A binder for this site had to cover exposed aromatic and aliphatic side chains while also accommodating the charged groups and backbone hydrogen-bonding partners around them. The target was a Gfo/Idh/MocA-like oxidoreductase N-terminal domain-containing protein from the Terrabacteria group, and the binder was a 94-residue helical minibinder. All structures and binding effects here were computed, and none was tested at the bench.

Target sequence: MRVLQIGGGSMGTRRMRDLHGRAGVEVRLLDEREDRRARAQERFGVLGFAEPEAAWAWDPHVVVVSTPPDRHADLVRTALETGRHVFSEADIWPVDPVEVQVAQDRAGVVMAPSATLLFHPVVREVSRVVEQELGRVHAFGYVLSVDERSWHPGEGAEYYARHRSTAPAREMVAFELIALHGVFGPFSSVSGRVDRRGSLELDAEDTYSLQLLTRDGVTGQLTVLMASPQVARRGWVAGDDGFVAFDLLAGSVERRLPARGIEDERVIADWADALEGVYDEEISTFLAAVEGHAAWPFDASASANVCATLAAAELSMLSGRHEPVRPGMRPAPVPDAYAAT

Starting binder: MSKKKKDIITNVGYNFMFAIQSSGATSAKNVILNYLKENDPEKYEEVKDAIEEIDDELDLMEAFLKIFLEAAKDDPEALEAVKKFQDLFRRLYL

The two are predicted to dock like this:
């Protein structure tokens, strides 16, 4: 099996580390940077291409896309149109699920949007507790907070994340929605506030505060803060039979199940072990899907639902209403919610 | 006293990781430089030009470890926090 890794940055290096040692797998890198190609050869024995034409002429069976997000759709389409399986790092403008289905029907190809958090041991344990121990689930809450102020030099207009079309907040919201989609299923509607509340000197929003409804009738809250002095990634779920709290950074799950007399807190995984296992299992599951031994758990329709939820949330800001998540909704390159200011 | 060095370095390390995911070397070098500017201005002046020249995420991870292992060497809890990031970076990327 010939695997073309496109992009040799940090994620591409991680993907090559998980791919290169597998029986029956030959990996080659496409990256224009000579230093990245030399490093891939030195570390993994992976040969590189500087030019796309040579890479595609090698005739890969599988393509792994770990480029900046603006290149994802074109590369995914090229792989699908030429009958190749494709794995793509997460973004907010996925290829249309109908287009993916046409390619699958024609050539039997797998298109796998990355869903790294679905493989996280804390997310899996929360999913188990939600499914098996809480009874009927009523509500959830979840927060991601970071301090983007520390990412900025404090000066200059050339900082990549200054622009709304490239700002990280929207992608980070999508990442957290992937985890919630995995636990609770697809979203049906959202209302939200998207705002610039921190002291960031950016033309991009730094606060997302979302009220979500899933198709199964579960309601919940997602908060993403880009200008918080404290990093957090944690949440809770409440149901008829109990309550679970979790923290992805601490690697912990706390359960309160009164009918069972359970009140405990467990560290599920050391975070280094958790993250290493997460990436390895994600790639293993993708390769199993390519071989026809498993289904990919976060298909093009699931990816489209997450991205439509982000679009509906940004529309809700403008309308002041709780908005339905409709098939085909896509986030604008510059959110319309920001234009009113 | 109000904030332990362990907690500051842990927070910086998480922000470094999120910056890598967001915009790679550009954002991540600033996490290092801003920490040094606020917490060790003499070290900042010593290394700022070298850090500014780094444009590869893996090279920045090595620089992060070099700088923060030294910064934490006399504080056992802070050193433990840096070693957790060292283990993470080496197992995942380096």
């Amino acid at each position: 099996m010939r695997v073309l890794q496109i992009g040799g940055g940090s994620m591409g290096t991680r993907r090559m580390r998980d791919l290169h040692g597998r029986a029956g797998v030959e990996v080659r890198l496409l990256d224009e940077r000579e230093d990245r190609r030399a490093r891939a050869q030195e570390r993994f024995g992976v040969l590189g291409f500087a030019e796309p034409e040579a890479a595609w002429a090698w005739d890969p069976h599988v393509v792994v896309v770990s480029t900046p997000p603006d290149r994802h759709a074109d590369l995914v389409r090229t792989a699908l149109e030429t009958g190749r399986h494709v794995f793509s790092e997460a973004d907010i403008w996925p290829v249309d699920p109908v287009e993916v289905q046409v390619a699958q029907d024609r050539a039997g190809v797998v298109m796998a949007p990355s869903a790294t958090l679905l493989f996280h041991p804390v997310v899996r344990e929360v999913s188990r507790v939600v499914e098996q121990e809480l009874g009927r689930v009523h509500a959830f809450g979840y927060v991601l907070s970071v301090d983007e102020r520390s990412w900025h030099p404090g000066e200059g207009a050339e900082y990549y994340a200054r622009h709304r079309s490239t700002a990280p907040a929207r992608e980070m919201v999508a990442f957290e929605l992937i985890a919630l989609h995995g636990v609770f299923g697809p979203f049906s509607s959202v209302s939200g506030r998207v705002d610039r509340r921190g002291s960031l000197e950016l033309d991009a929003e730094d606060t997302y505060s979302l009220q979500l409804l899933t198709r199964d009738g579960v309601t919940g809250q997602l908060t993403v803060l880009m200008a918080s002095p404290q990093v957090a990634r944690r949440g809770w779920v409440a149901g008829d039979d109990g309550f679970v709290a979790f923290d992805l950074l601490a690697g912990s799950v706390e359960r309160r199940l009164p009918a069972r007399g359970i009140e405990d807190e467990r560290v599920i995984a050391d975070w280094a072990d958790a993250l290493e296992g997460v990436y390895d299992e994600e790639i293993s599951t993708f390769l199993a899907a390519v071989e026809g031994h498993a289904a990919w758990p976060f298909d093009a329709s699931a990816s489209a639902n997450v991205c439509a939820t982000l679009a509906a949330a940004e529309l809700s800001m403008l309308s002041g209403r709780h908005e339905p998540v409709r098939p085909g909704m896509r986030p604008a390159p510059v959110p319309d919610a920001y234009a009113a200011t | 006293m109000s904030k332990k060095k362990k907690d500051i370095i842990t927070n910086v390390g998480y922000n470094f990781m999120f910056a890598i995911q967001s915009s790679g070397a550009t954002s991540a070098k600033n996490v290092i430089l801003n920490y040094l500017k606020e917490n060790d201005p003499e070290k900042y002046e010593e290394v700022k030009d070298a850090i500014e020249e780094i444009d590869d995420e893996l090279d920045l991870m090595e620089a992060f470890l070099k700088i923060f292992l030294e910064a934490a060497k006399d504080d056992p809890e802070a050193l433990e926090a840096v070693k957790k990031f060292q283990d993470l970076f080496r197992r995942l990327y380096l």

Each design mutated the incumbent, the best binder so far, and was compared with it.

The first design made Y14F in binder helix 1, where tyrosine lay against target V231, L249 and W271. Judged against the starting binder, it was predicted to improve binding. Phenylalanine kept the same partners, suggesting that this nonpolar patch suited a ring without a hydroxyl. Y14F was carried forward.

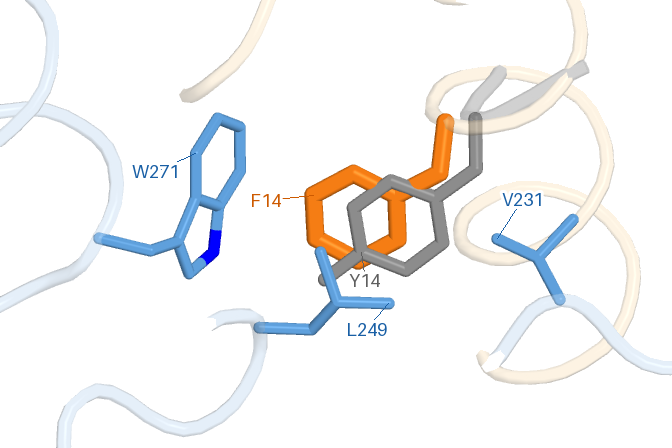
Y14F beside target V231, L249 and W271, with the old side chain gray, the new one orange and target residues blue. Here and below, any dashes link polar atoms that lie close in one sampled model; a bond that most other predictions lack is treated as absent in the text.

M61I, in helix 4, replaced a methionine that only grazed target S10. The predicted change in binding was a decrease. Isoleucine made no lasting target contact, but so little was lost that the contacts hardly explained the result.

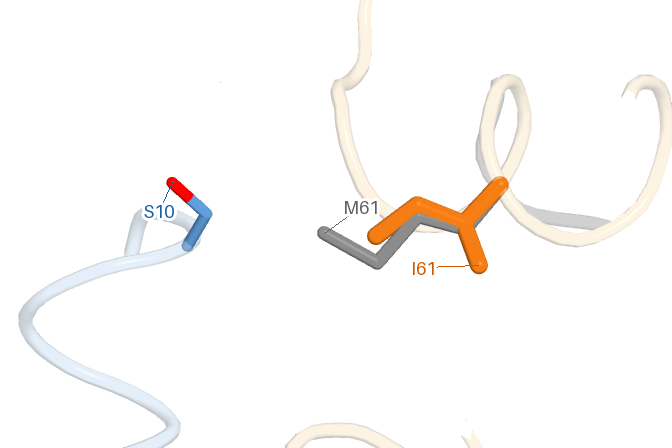
M61I near target S10.

The next design combined S23I, D55A and L88R. Binder S23 had skimmed target W151, Y160 and P168, D55 had paired with target R33, and L88 had rested on target W271, A272 and L275. This variant was expected to bind far more weakly than the incumbent. The binder shifted, with I23 packing against the serine's neighbors, A55 losing the salt bridge and R88 pairing with target D270 and D273. The new ion pairs apparently did not offset the losses, though no single mutation could be blamed.

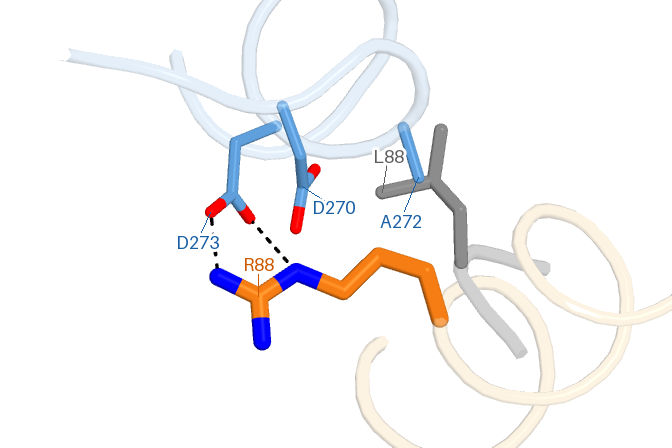
L88R with target D270, A272 and D273, the old binder overlaid on the new pose.

V31E, in helix 2, changed a valine whose backbone hydrogen-bonded to that of target S150. The modeled complex appeared much less stable. Glutamate hydrogen-bonded to S150, but binder N15 and A19 lost contacts with target W151. A charge here probably disturbed the fit around the tryptophan.

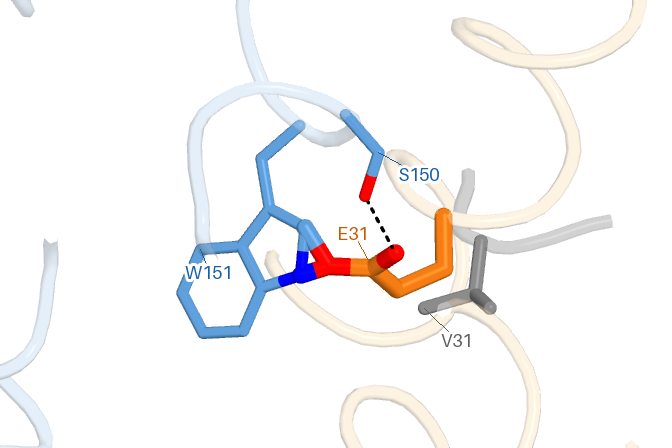
V31E beside target S150 and W151.

N11L removed a helix 1 amide that hydrogen-bonded to target Q230 and the backbone of P229 and V231. In silico, affinity declined. Leucine still lay against Q230 and V231 but could form no side-chain hydrogen bonds, the likely cost of the exchange.

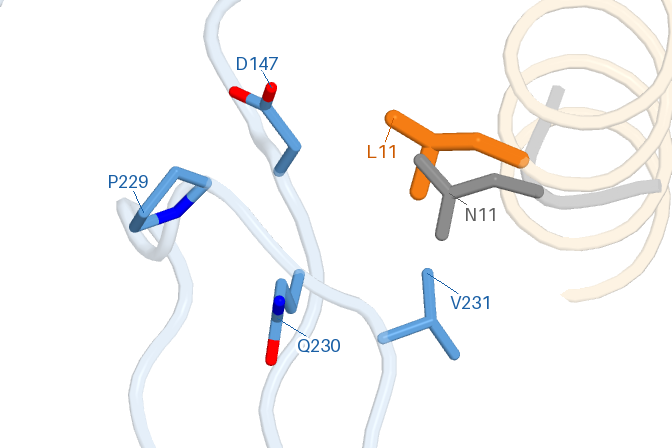
N11L among target D147, P229, Q230 and V231.

F14I, N30S and D56H came together. Binder F14 had covered target V231, L249 and W271, N30 had lain along target W151, H152 and P153, and D56 had paired with target R36 and R39. Against the incumbent, the trio diminished predicted binding. I14 no longer reached W271, S30 kept a hydrogen bond to the W151 backbone but lost P153, and H56 traded salt bridges for packing. Any of these losses could have contributed.

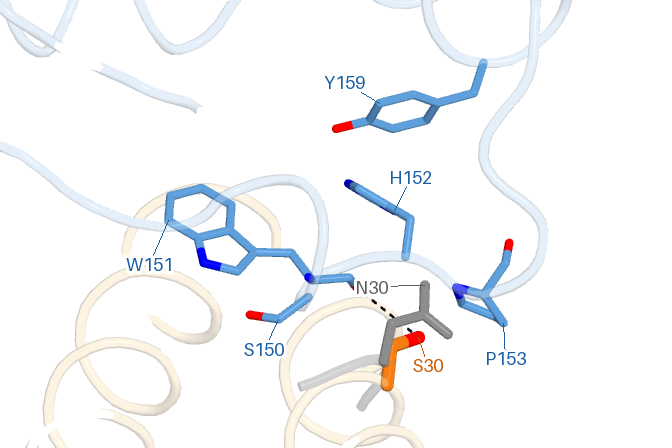
N30S near target S150, W151, H152, P153 and Y159.

L92I, in helix 5, altered a leucine nestled among target R14, R17, E276 and Y279. Computed binding was essentially unchanged. Isoleucine retained all but R17, so a similarly sized aliphatic group seemed sufficient. The incumbent kept its leucine.

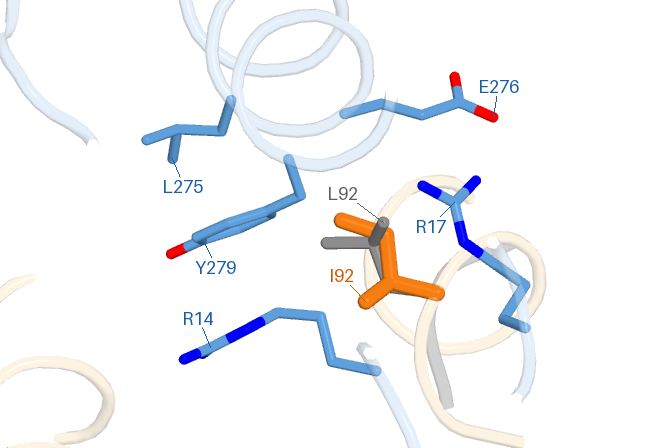
L92I among target R14, R17, L275, E276 and Y279.

L58S shortened a helix 4 residue that leaned on target S10, T13 and R39. Weaker binding was expected of this variant. Serine hydrogen-bonded to target R43 but gave up the packing, which was probably worth more than an exposed polar contact.

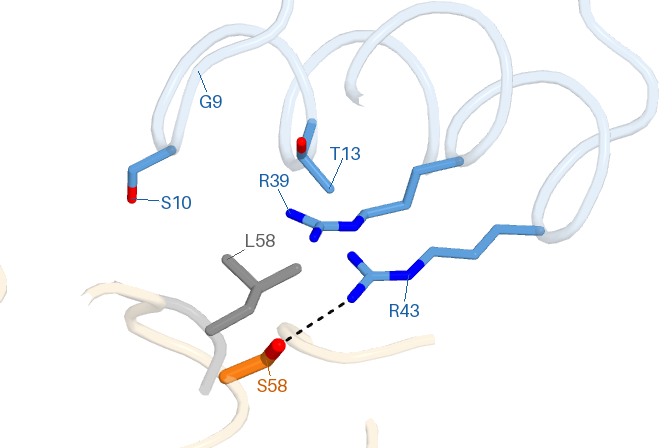
L58S near target G9, S10, T13, R39 and R43.

Another design joined T10Q, Q21N and S27A. Binder T10 had no persistent partner, Q21 brushed target M11, and S27 touched target W151 while hydrogen-bonding to Y159. With these mutations, the modeled complex appeared more stable than the incumbent's. Q10 just reached target W271, N21 hydrogen-bonded to target R14, and A27 stayed on W151, which binder V31 now also touched. The new hydrogen bond or alanine's helix preference may have helped, but neither was isolated. All three mutations entered the incumbent.

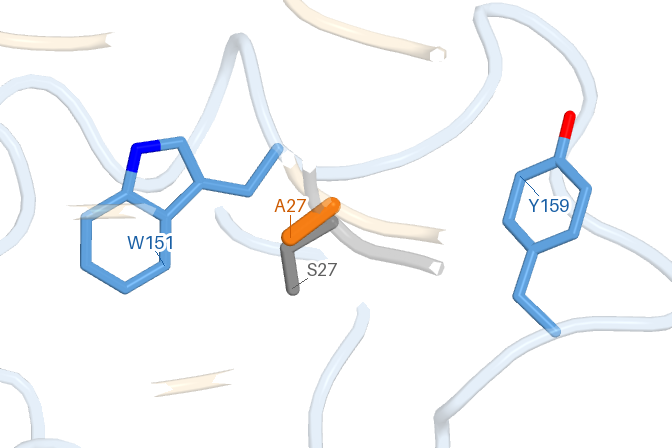
S27A beside target W151 and Y159.

S23V, L92E and Y93D followed. Binder S23 had lightly touched target W151 and P168, L92 had packed against target R14, E276 and Y279, and Y93 had contacted target S10, R14 and R43. Computed affinity fell steeply. V23 met target W151 and A161, E92 exchanged its packing for a salt bridge to target R17, and D93 lost steady contact. Even beside arginines, acids seemed poor substitutes for large packing groups, although the effects were not separable.

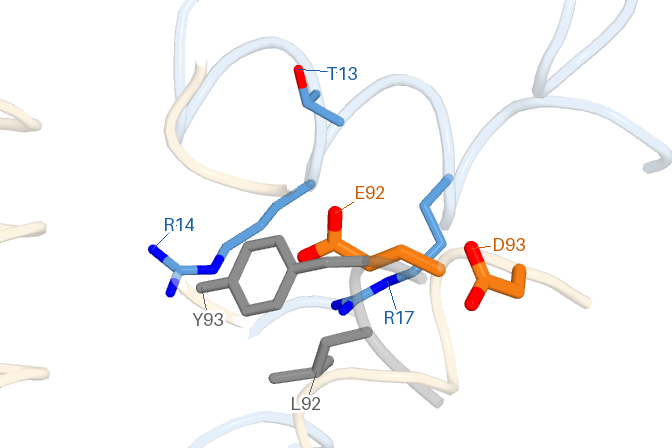
L92E and Y93D near target T13, R14 and R17, the old binder overlaid on the new pose.

F18M, L58A and Y93Q changed the binder ring seated among target L144, V146, M172, V231 and R233, the leucine on target S10, T13 and R39, and the tyrosine beside target R14. Relative to the incumbent, predicted binding was greatly diminished. M18 held only V146 and R233, A58 lost its partners, and Q93 merely grazed target R43. Thinning several packed regions at once was the likely cause.

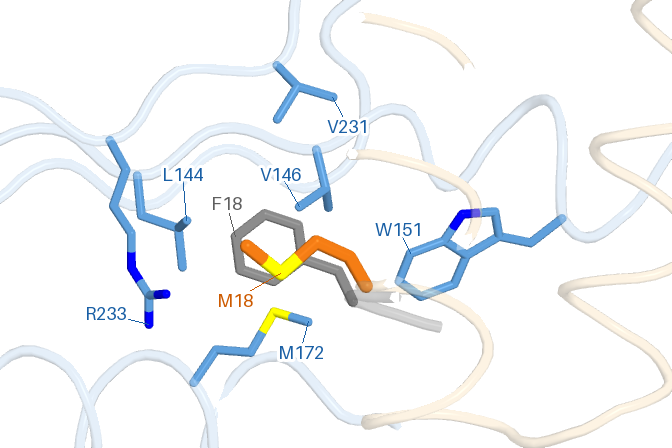
F18M among target L144, V146, W151, M172, V231 and R233.

S22W, A27W and L94W replaced two small residues on target W151 and a terminal leucine that skimmed target R43. The estimated effect on binding was a decrease. W22 reached target P168, E171 and M172, W27 touched W151 and P168, and W94 lay on R43. Binder F18, however, lost M172, so the added bulk may have displaced existing packing.

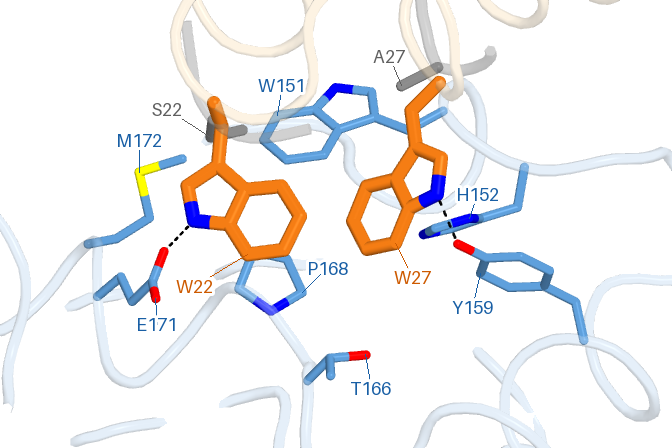
S22W and A27W near target W151, P168, E171 and M172.

S22V changed that same serine on target W151 by itself. The variant was expected to bind on par with the incumbent. Valine added target P168 and M172 while binder V31 lost W151, perhaps an even trade. Serine was retained.

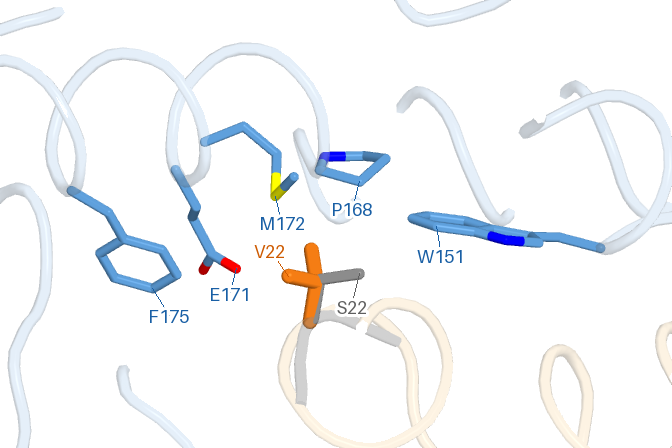
S22V near target W151, P168, E171, M172 and F175.

F18M was then made alone, removing the ring from the pocket of target L144, V146, M172, V231 and R233. The resulting complex appeared less stable in the model. Methionine kept all these partners except V231, suggesting that a flexible chain filled the pocket less well than a broad, rigid ring.

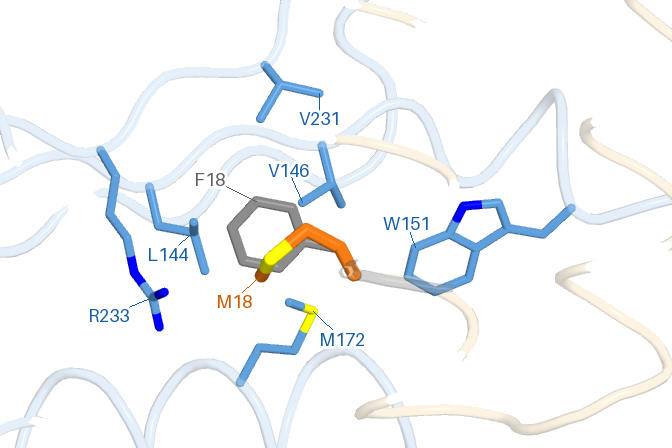
F18M in the pocket around target L144, V146, M172, V231 and R233.

L92F enlarged the leucine lying on target R14, E276 and Y279. Calculated affinity dropped below the incumbent's. Phenylalanine contacted target R17, E276 and G277 but left R14 and Y279. Since isoleucine had been tolerated, the ring's shape was probably the difficulty.

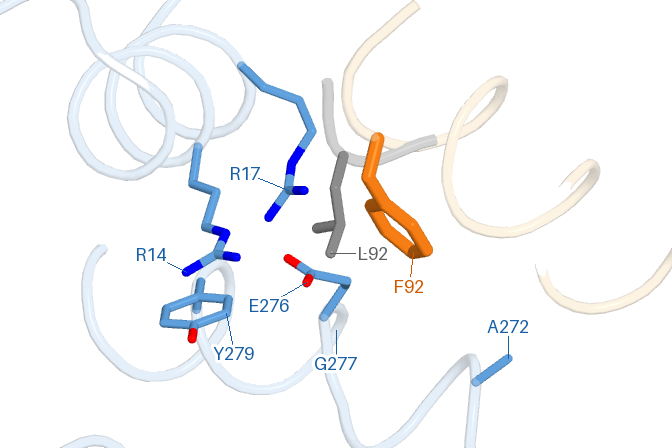
L92F among target R14, R17, E276, G277 and Y279.

I20L, A27L and L88N were introduced together. Binder I20 had brushed target S10, A27 had sat on target W151, and L88 had covered target A272, L275 and E276. Compared with the incumbent, they sharply reduced predicted binding. The binder moved, putting L20 on target P168 and M172 and L27 on target E148, while N88 made only glancing contact. Binder N11 lost its hydrogen bonds to target P229 and Q230. The displacement probably mattered, but its source was not isolated.

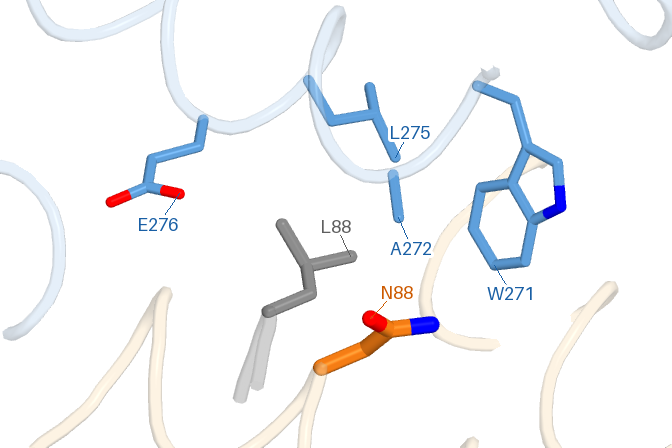
L88N near target W271, A272, L275 and E276.

E57F, M61Q and L92F altered a glutamate hydrogen-bonded to target S10, the methionine grazing S10, and the leucine on target R14, E276 and Y279. The modeled change in binding was a decrease. F57 packed on target S10 and T13 without the hydrogen bonds, Q61 had no stable partner, and F92 again missed Y279. L92F alone had been unfavorable, so the role of the other mutations remained uncertain.

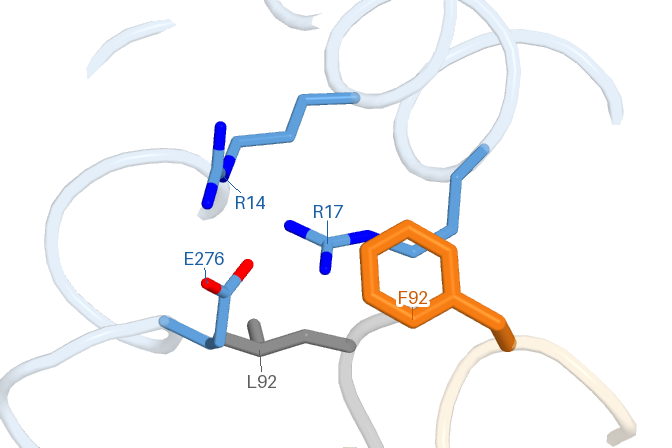
L92F beside target R14, R17 and E276, the old binder overlaid on the new pose.

The best design overall carried T10Q, Y14F, Q21N and S27A. It was predicted to bind better than the starting binder, with a confidently modeled interface.

Final binder: MSKKKKDIIQNVGFNFMFAINSSGATAAKNVILNYLKENDPEKYEEVKDAIEEIDDELDLMEAFLKIFLEAAKDDPEALEAVKKFQDLFRRLYL

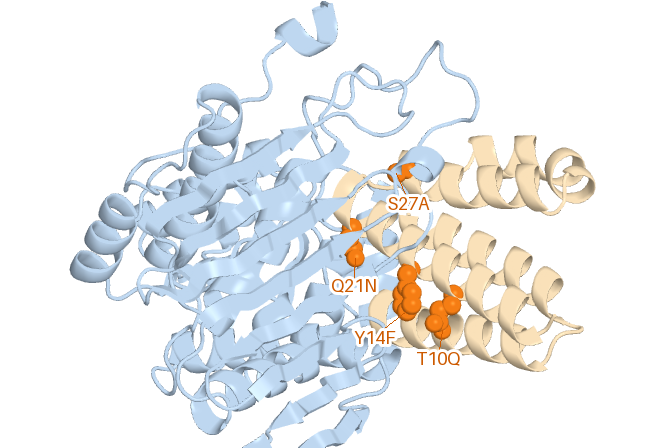
The final complex, with the target pale blue, the binder pale orange and side chains differing from the start as orange spheres.

For this target, the predictions favored phenylalanine at binder positions 14 and 18, covering the nonpolar surface around target V231, beside an asparagine at 11 that hydrogen-bonded to the target backbone. Around target W151, the best model used small residues at binder 22 and 27 and valine at 31, with asparagines at 15, 30 and 34 supplying hydrogen bonds. Near the target's arginines, the predictions favored leucine at binder 58 and leucine or isoleucine at 92. Binder N21, L88 and Y93 also seemed worth keeping, though they were changed only in combinations. The predictions argued against glutamate at 31, phenylalanine at 92, crowding W151 with large rings, and surrendering established packing for a new salt bridge or an exposed hydrogen bond.